# Designing a minibinder against CheD

The target is the chemotaxis protein CheD from Pseudomonas.

Target sequence: MRLHTLLGSCVALVFWDPKRLLGGMCHFMLPQRRRRPGAVLDGRYAVEALELMFADMYRAGVSPEQFRVGMFGGGHMFPEAQSGHQAHVGLQNLSAAQRLIQLNGLRCDVRHVGGWGYRNLVFEVGSGRLQLDHMDSLQSPGQ

Starting binder sequence: MKVKGGYQFVYSEEALERLLKSGKPEDVKAAKKRAAELKEQAKDNPEQKKALKEAYEMYERVLKKHEQ

Predicted complex (target, then binder):
């Protein structure tokens, strides 16, 4: 079973339990929103995506701390660093992901984040294999 | 399966069997709902049809085994 995504300023968190062969990926576009009590959760927001995924983990009889976590994405396409927080959605998403990692006691051993361009990420749940292509070559600075 | 603006949490066949072994009606109902969702996604997504079909067929196989 393969999960895949394309990442610009969005962030993906990958979860893998090698003992139980469980895995998941969330892909969020924004850190969080103001919610009314009882609102339907929306996985486009980091907080809500993790809340939904953690509920599925608990239904499977596992806790989030049992997973190995990888963090990917949070890049940008333009030199808009001087234009403020809205121009740095990738940085906002990375900050939210890091905060959620810490708040939930998660083990994040793999990171490929920030910088320029897009990432193509593939996660194979059974093996835990990750494939990552970082596509900044159209305007590549020679990395 | 493509993940965009959301999440996917995928059970291995063994993990799904363990979940359903508890016998809780809500877990059986949730697994049936998930299989139906994957099947519907396969109809609307020809690029991912093979991957989605493999996923929902695994769920359906385990659910059928549990009902016996």

Every structure and outcome here is a computed prediction, and none is a laboratory measurement.

## The binder's strand and N-terminal loop

What happens when F9V, V10Y and Y11K rewrite the binder's strand, where Phe9 lies against CheD's Leu22, Gly23, Asp56, Met57, Ala60 and Phe67, Val10 meets CheD's Met1 and Gly23, and Tyr11 touches CheD's Leu22 and Ala60? The variant is far inferior by the score, so the starting design remains the incumbent, the best so far. No reliable bound arrangement emerges, and the three changes cannot be judged separately.

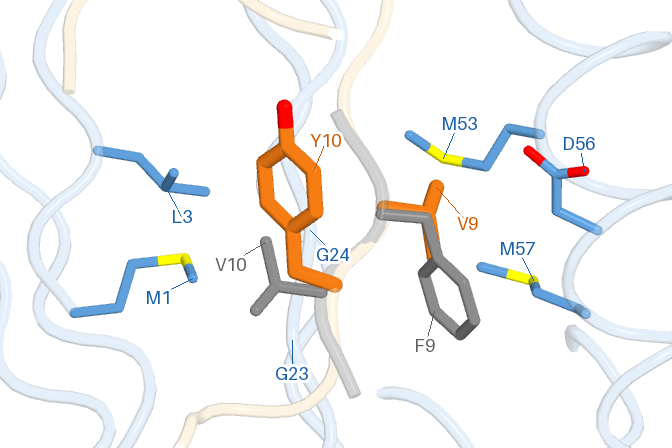
F9V and V10Y appear with old side chains in gray, new ones in orange, and CheD residues including Met1, Gly23 and Met57 in blue. The close-ups each come from a single predicted structure, whose polar contacts are dashed; a bond that most other predictions lack is treated as absent in the text.

Does K2Q matter, given that the binder's Lys2 rests on CheD's His4? The score is essentially level, and the incumbent stays. Glutamine keeps that packing and adds a hydrogen bond from its backbone to the histidine, suggesting that a positive charge is dispensable here.

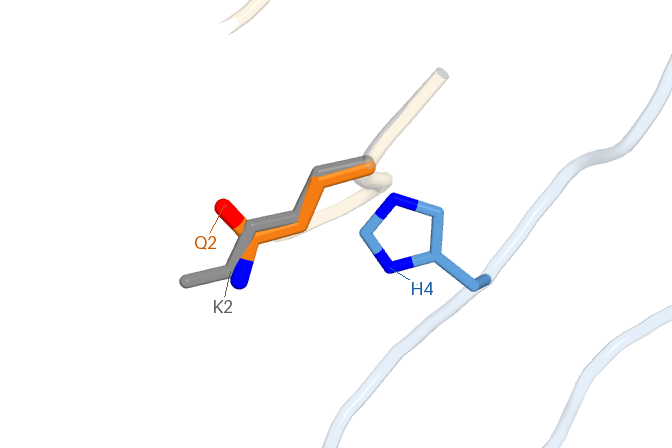
K2Q is shown beside CheD's His4.

What about M1T, at a loop residue that packs against CheD's Met1 and Leu3 and pairs its backbone with CheD's Arg2 and His4? This design is inferior by the score. Its placement becomes uncertain, perhaps because short, polar threonine covers those hydrophobic side chains less well than methionine.

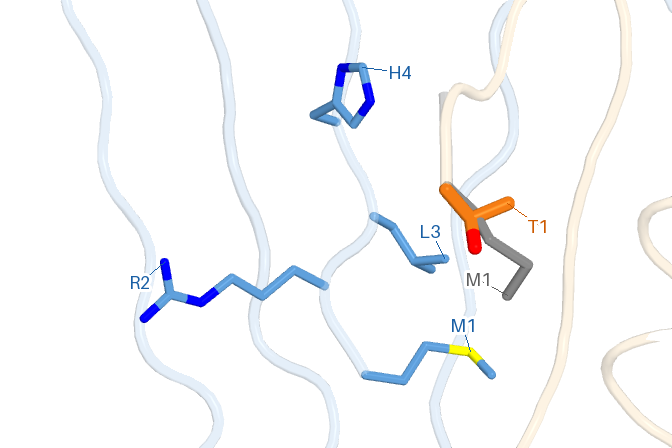
M1T is shown with CheD's Met1, Arg2, Leu3 and His4.

How do Q8F, F9N and L19D fare together? The binder's Gln8 touches CheD's Leu3 and Met25, its Phe9 fills the pocket around CheD's Met57, and its Leu19 reaches from the first helix to CheD's Ala60. By the score, the result is far inferior, and no dependable complex is predicted. Making two hydrophobic contacts polar is a plausible cause, although no change is isolated.

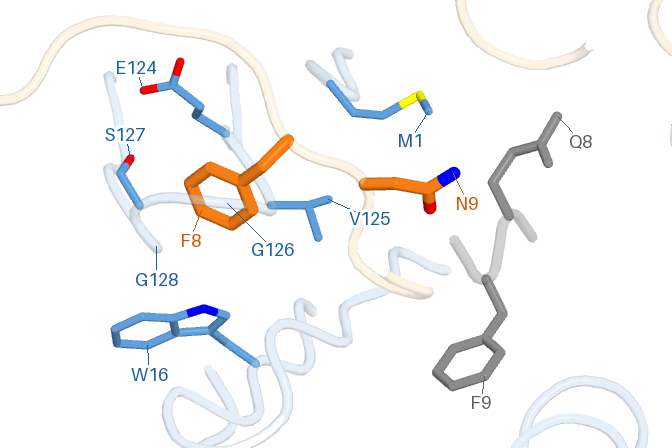
F9N and Q8F are overlaid on the incumbent's pose, with CheD residues including Met1, Trp16 and Val125.

Can M1R stand in for the methionine lying on CheD's Met1 and Leu3? Arginine proves inferior by the score, leaving the binder's position in doubt. It has ample length, so this round and the threonine round together suggest a preference for a nonpolar side chain.

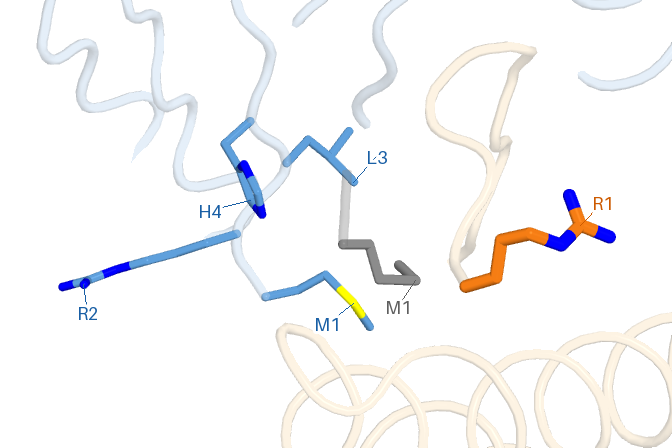
M1R is overlaid on the incumbent's pose near CheD's Met1 through His4.

What if F9G alone removes the ring that sits among CheD's Leu22, Met57 and Phe67? The design is far inferior by the score and has no trustworthy docking. Glycine would leave the pocket empty and make the strand more flexible, and either effect could account for the drop.

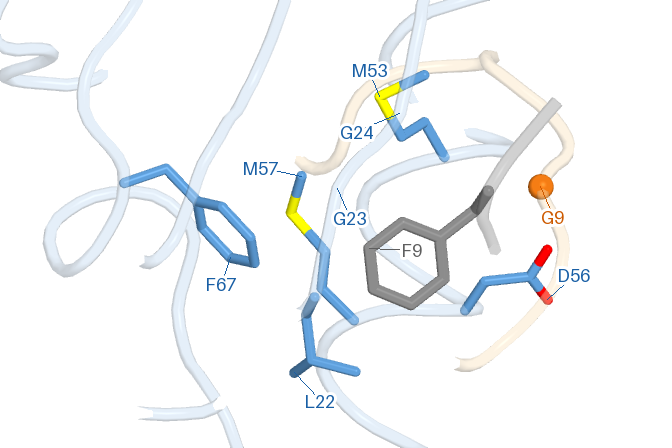
F9G is overlaid on the incumbent's pose, with CheD residues including Leu22, Met53, Met57 and Phe67.

And Y11Q, farther along the strand, where tyrosine leans on CheD's Leu22 and Ala60? It comes out inferior by the score. The new contacts cannot be read reliably, but an amide probably covers these nonpolar residues less well than a broad ring.

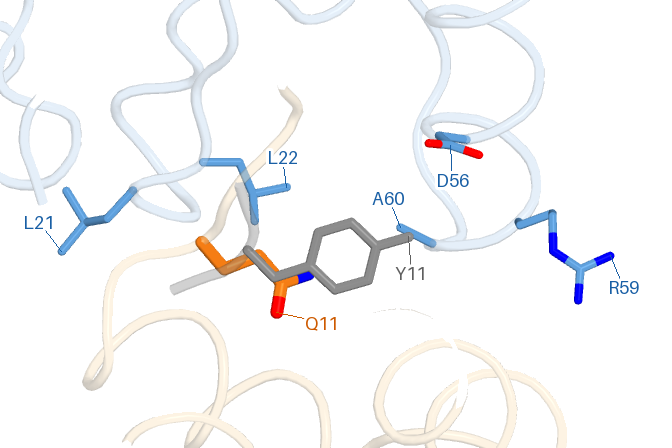
Y11Q is shown with CheD residues including Leu21, Leu22 and Ala60.

Where do G5L, F9K and A15W lead? The binder's Gly5 makes backbone hydrogen bonds to CheD's His27 and Arg44, its Phe9 occupies the pocket, and its Ala15 grazes CheD's Arg20 and Leu22. The combination is inferior by the score, with no settled placement. Lysine seems ill suited to a mostly oily pocket, though the two bulkier replacements may also contribute.

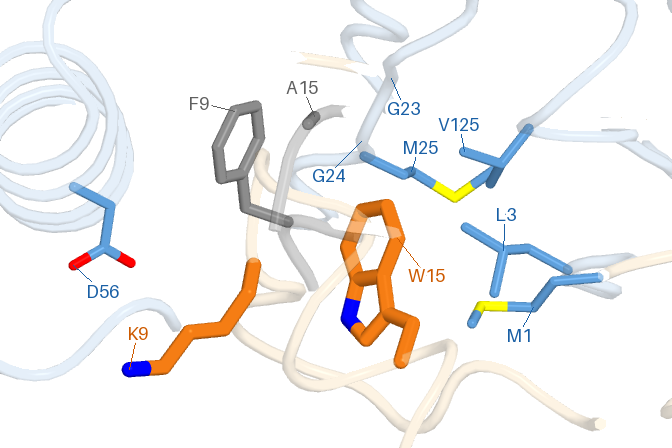
F9K and A15W are shown with CheD residues including Gly23, Met25 and Asp56.

What does Q8M do on the strand, where glutamine lies against CheD's Leu3 and pairs its backbone with CheD's Met25? It is far superior by the score and becomes the incumbent. Methionine keeps both contacts; elsewhere, the binder's Arg34 now meets CheD's Asp56, while its Val3 leaves CheD's Cys26. A flexible, nonpolar chain is likely a better neighbour for leucine than an amide, which is costly to take out of water.

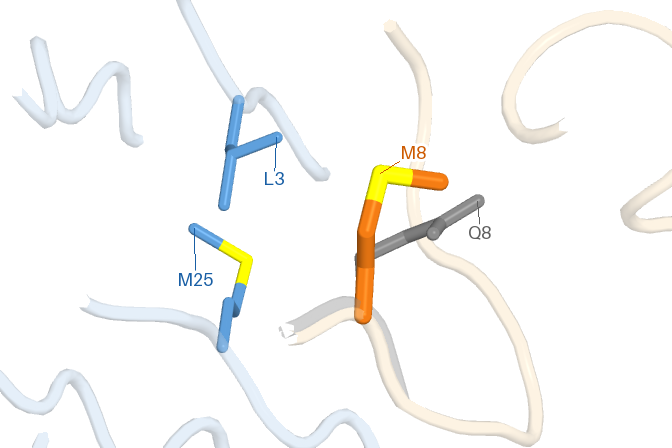
Q8M is shown beside CheD's Leu3 and Met25.

With Q8M carried forward, how does G5L behave alone, at the loop glycine bonded to CheD's His27? The score marks it far inferior. Leucine keeps those hydrogen bonds and packs against CheD's His27, Met29 and Arg44, but the binder's Lys4, Phe9 and Val10 lose contact with CheD's Met29, Ala60 and Val125, respectively. The extra bulk may shift the adjoining strand, so that local gains come at a wider cost.

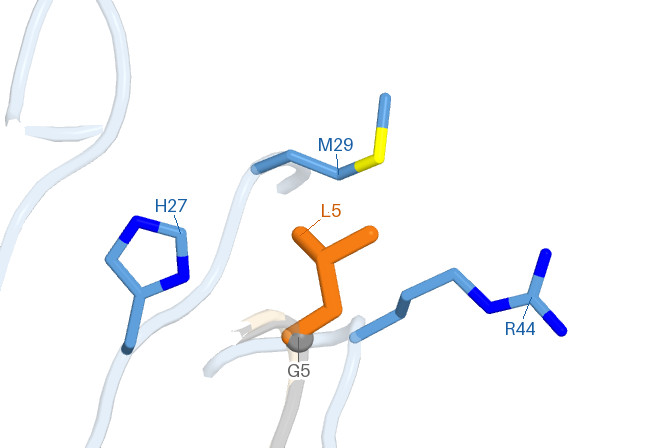
G5L is shown with CheD's His27, Met29 and Arg44.

## The helices beside the strand

In the binder's first helix, Glu14 and Ala15 both touch CheD's Leu21, so what follows from E14T and A15I? The pair is far inferior by the score, and the prediction cannot place the binder with confidence. Both new residues branch close to the backbone, a shape that helices tend to disfavor, which may explain the result.

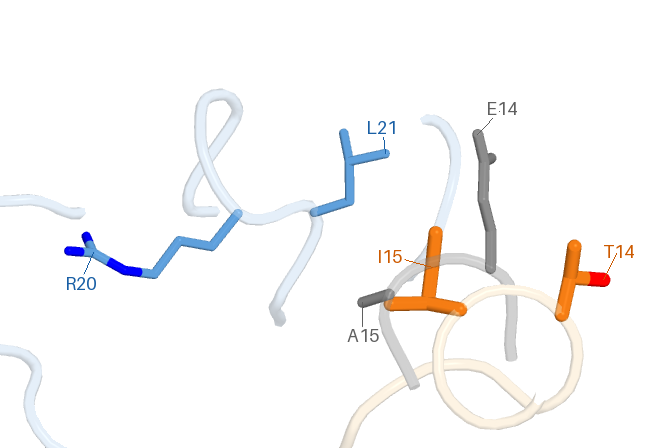
E14T and A15I are shown near CheD's Arg20 and Leu21.

What of M58Y in the third helix, where methionine only brushes CheD's Met1? Tyrosine is superior by the score and joins Q8M in the incumbent. It packs against that target methionine, as the binder's Tyr59 now does, and the binder's Glu13 hydrogen-bonds to the same residue's backbone. The binder's Ser12 also gains packing with CheD's Leu21. The ring probably helps build a snugger seat for the target's N-terminus.

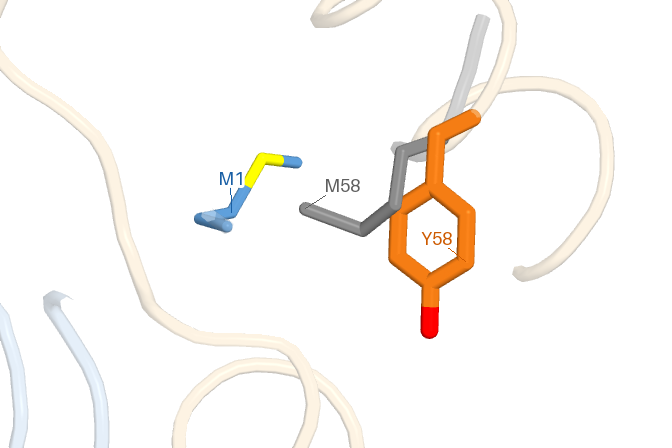
M58Y is shown beside CheD's Met1.

## The loops and the rim of the interface

How do V3I and D44N compare with this incumbent? The binder's Val3 lies on CheD's Leu3 and Met25, with backbone bonds to CheD's His4 and Thr5, while its Asp44 has no lasting target contact. By the score the pair is superior, and both changes are kept. Isoleucine retains valine's partners, asparagine makes no steady contact, and the binder's Met8 slips off CheD's Leu3. Isoleucine may fill the space more fully, but neither change can claim the credit alone.

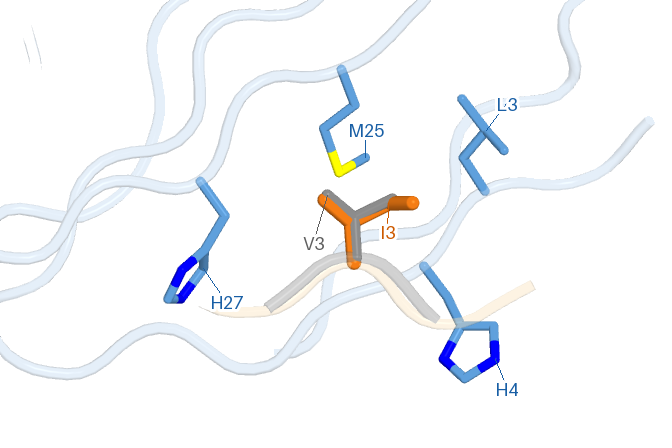
V3I is shown with CheD's Leu3, His4, Met25 and His27.

Suppose M1E replaces the methionine on CheD's first four residues, and R18Y replaces a helical arginine that bonds to the backbone of CheD's Lys19 and touches its Leu21: what then? The variant is far inferior by the score. Glutamate merely skims CheD's His4, tyrosine finds no steady partner, and the binder's Glu14 leaves CheD's Leu21, although its Gly5 regains a bond to CheD's Arg44. Loosening at both ends of the interface is the likely cost.

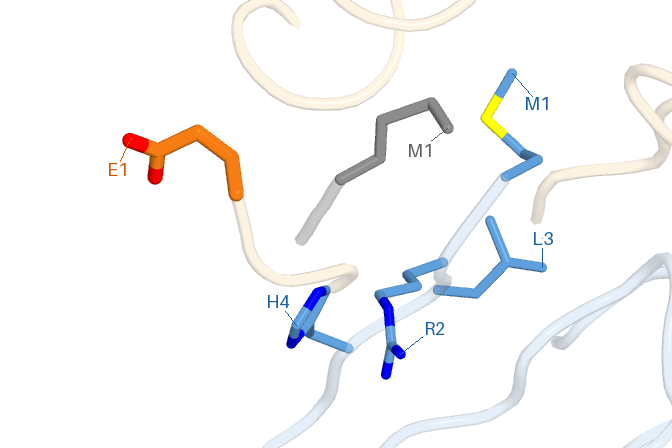
M1E is shown with CheD's Met1 through His4.

What comes of M1V, Y11S and E13R, when the old residues hold CheD's N-terminal stretch, its Leu22 and its Met1 backbone, respectively? This round is far inferior by the score. Valine preserves methionine's contacts, but serine hardly reaches the target and arginine has no steady partner. The binder's Met8 returns to CheD's Leu3, while its Phe9 loses CheD's Ala60 and its Glu14 and Arg18 lose CheD's Leu21. Suspicion falls more on the serine and arginine, though valine is not cleared.

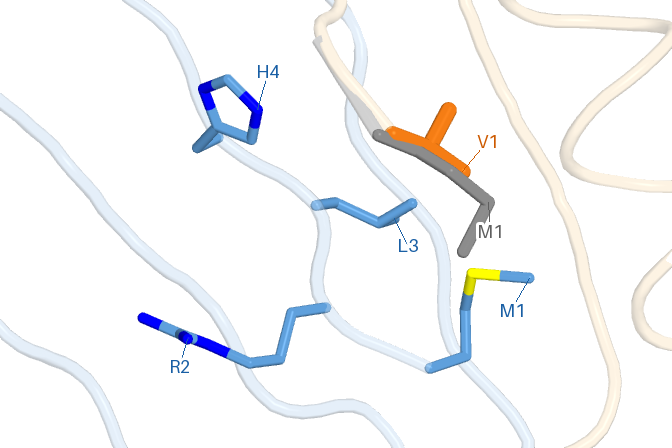
M1V is shown beside CheD's Met1, Arg2, Leu3 and His4.

Does S22A register, at a first-helix serine with no steady target contact? It does, being far inferior by the score. Alanine also stays clear of the target, yet the binder's Arg18 and Arg34 lose their packing with CheD's Leu21 and Asp56, respectively. A shift in the helices is possible, but local contacts do not explain the result.

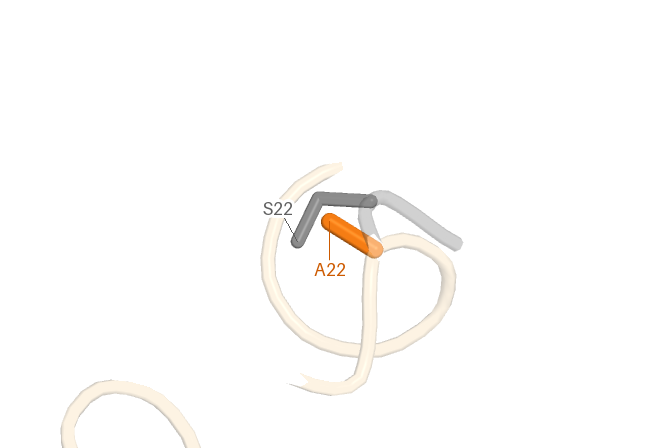
S22A is shown with no CheD residue close enough to draw.

What is the effect of K4N, Q48Y and K65R, when the binder's Lys4 rests on CheD's Met29 and the other two, in the third helix, have no regular target partner? The trio is far inferior by the score. Asparagine only grazes CheD's His27 and Met29, tyrosine hydrogen-bonds to CheD's Asp42 and Gly43, and arginine stays away. Bonding to CheD's His27 passes from the binder's Gly5 to its Ile3. New hydrogen bonds evidently do not guarantee stronger predicted binding.

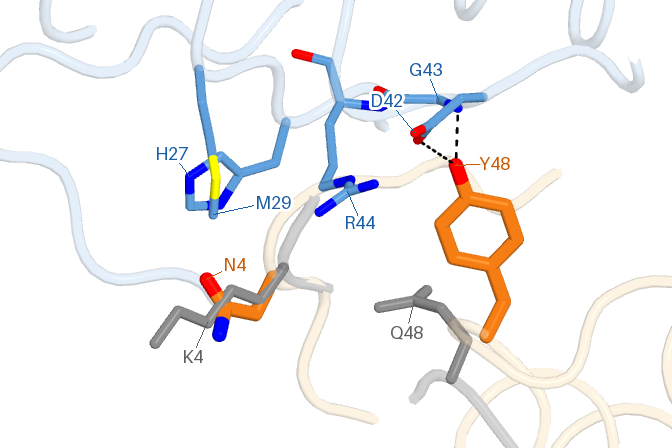
K4N and Q48Y are shown with CheD's His27, Met29, Asp42, Gly43 and Arg44.

What if K4N, again removing the lysine on CheD's Met29, comes with K39Y and Q41R in the second helix? There the binder's Lys39 has no steady target contact, and its Gln41 brushes CheD's Asp56. This set is superior by the score and becomes the incumbent. Asparagine and the bonds to CheD's His27 behave as in the previous round, tyrosine has no lasting partner, and arginine skims CheD's Val40. The binder's Met8 and Val10 gain packing with CheD's Leu3, while its Arg34 loses packing with CheD's Asp56. The strand may be better seated, and since both rounds share K4N, their difference presumably lies in the accompanying changes.

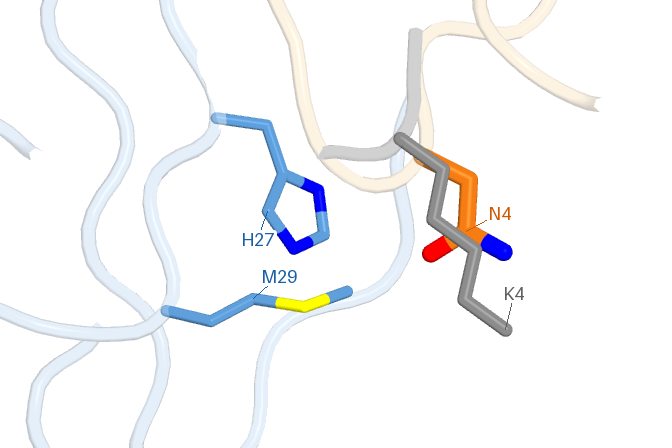
K4N is shown near CheD's His27 and Met29.

How does S12A fare just past the strand, where serine touches CheD's Leu21 and Val125 and bonds to that leucine's backbone through both its own backbone and its hydroxyl? Alanine is far inferior by the score. It keeps the packing and backbone bond but lacks the hydroxyl bond, and the binder's Val10, Glu14 and Arg34 lose packing with CheD's Leu3, Leu21 and Arg59, respectively. The hydroxyl probably pins the junction between strand and helix.

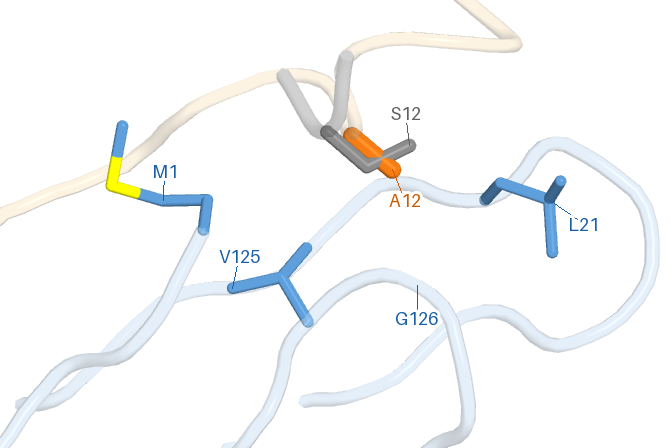
S12A is shown with CheD's Met1, Leu21, Val125 and Gly126.

## The interface as a whole

The best design carries V3I, K4N, Q8M, K39Y, Q41R, D44N and M58Y. It is far superior to the start by the score, and its interface is predicted with confidence.

Its sequence is: MKINGGYMFVYSEEALERLLKSGKPEDVKAAKKRAAELYERAKNNPEQKKALKEAYEYYERVLKKHEQ

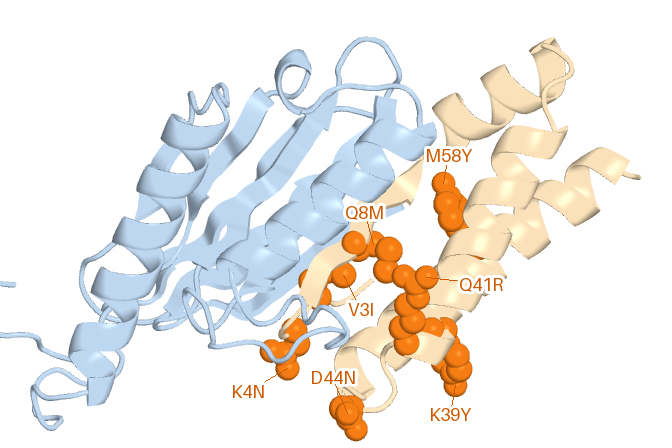
The final complex shows CheD in pale blue and the binder in pale orange, with side chains that differ from the start as orange spheres.

So what does CheD want? The predictions favor an extended binder segment whose backbone pairs with CheD's Arg2, His4, Leu21, Gly23, Met25 and His27. On one side, the binder's Tyr7 and Phe9 set aromatic rings against the target helix bearing Met53 and Asp56, and its Tyr11 covers CheD's Leu22. On the other, the binder's hydrophobic Met1, Ile3, Met8, Val10 and Tyr58 gather around CheD's Met1 and Leu3, with Met8 and Tyr58 each supported by a single change.

The predictions also favor keeping three small binder residues: Gly5 in the loop, Ser12 for its hydroxyl, and Ser22 for reasons that remain unclear. They disfavor polar or charged residues at binder position 1, bulk at position 5, loss of the rings at positions 9 and 11, and, less certainly, branching near the backbone at positions 14 and 15.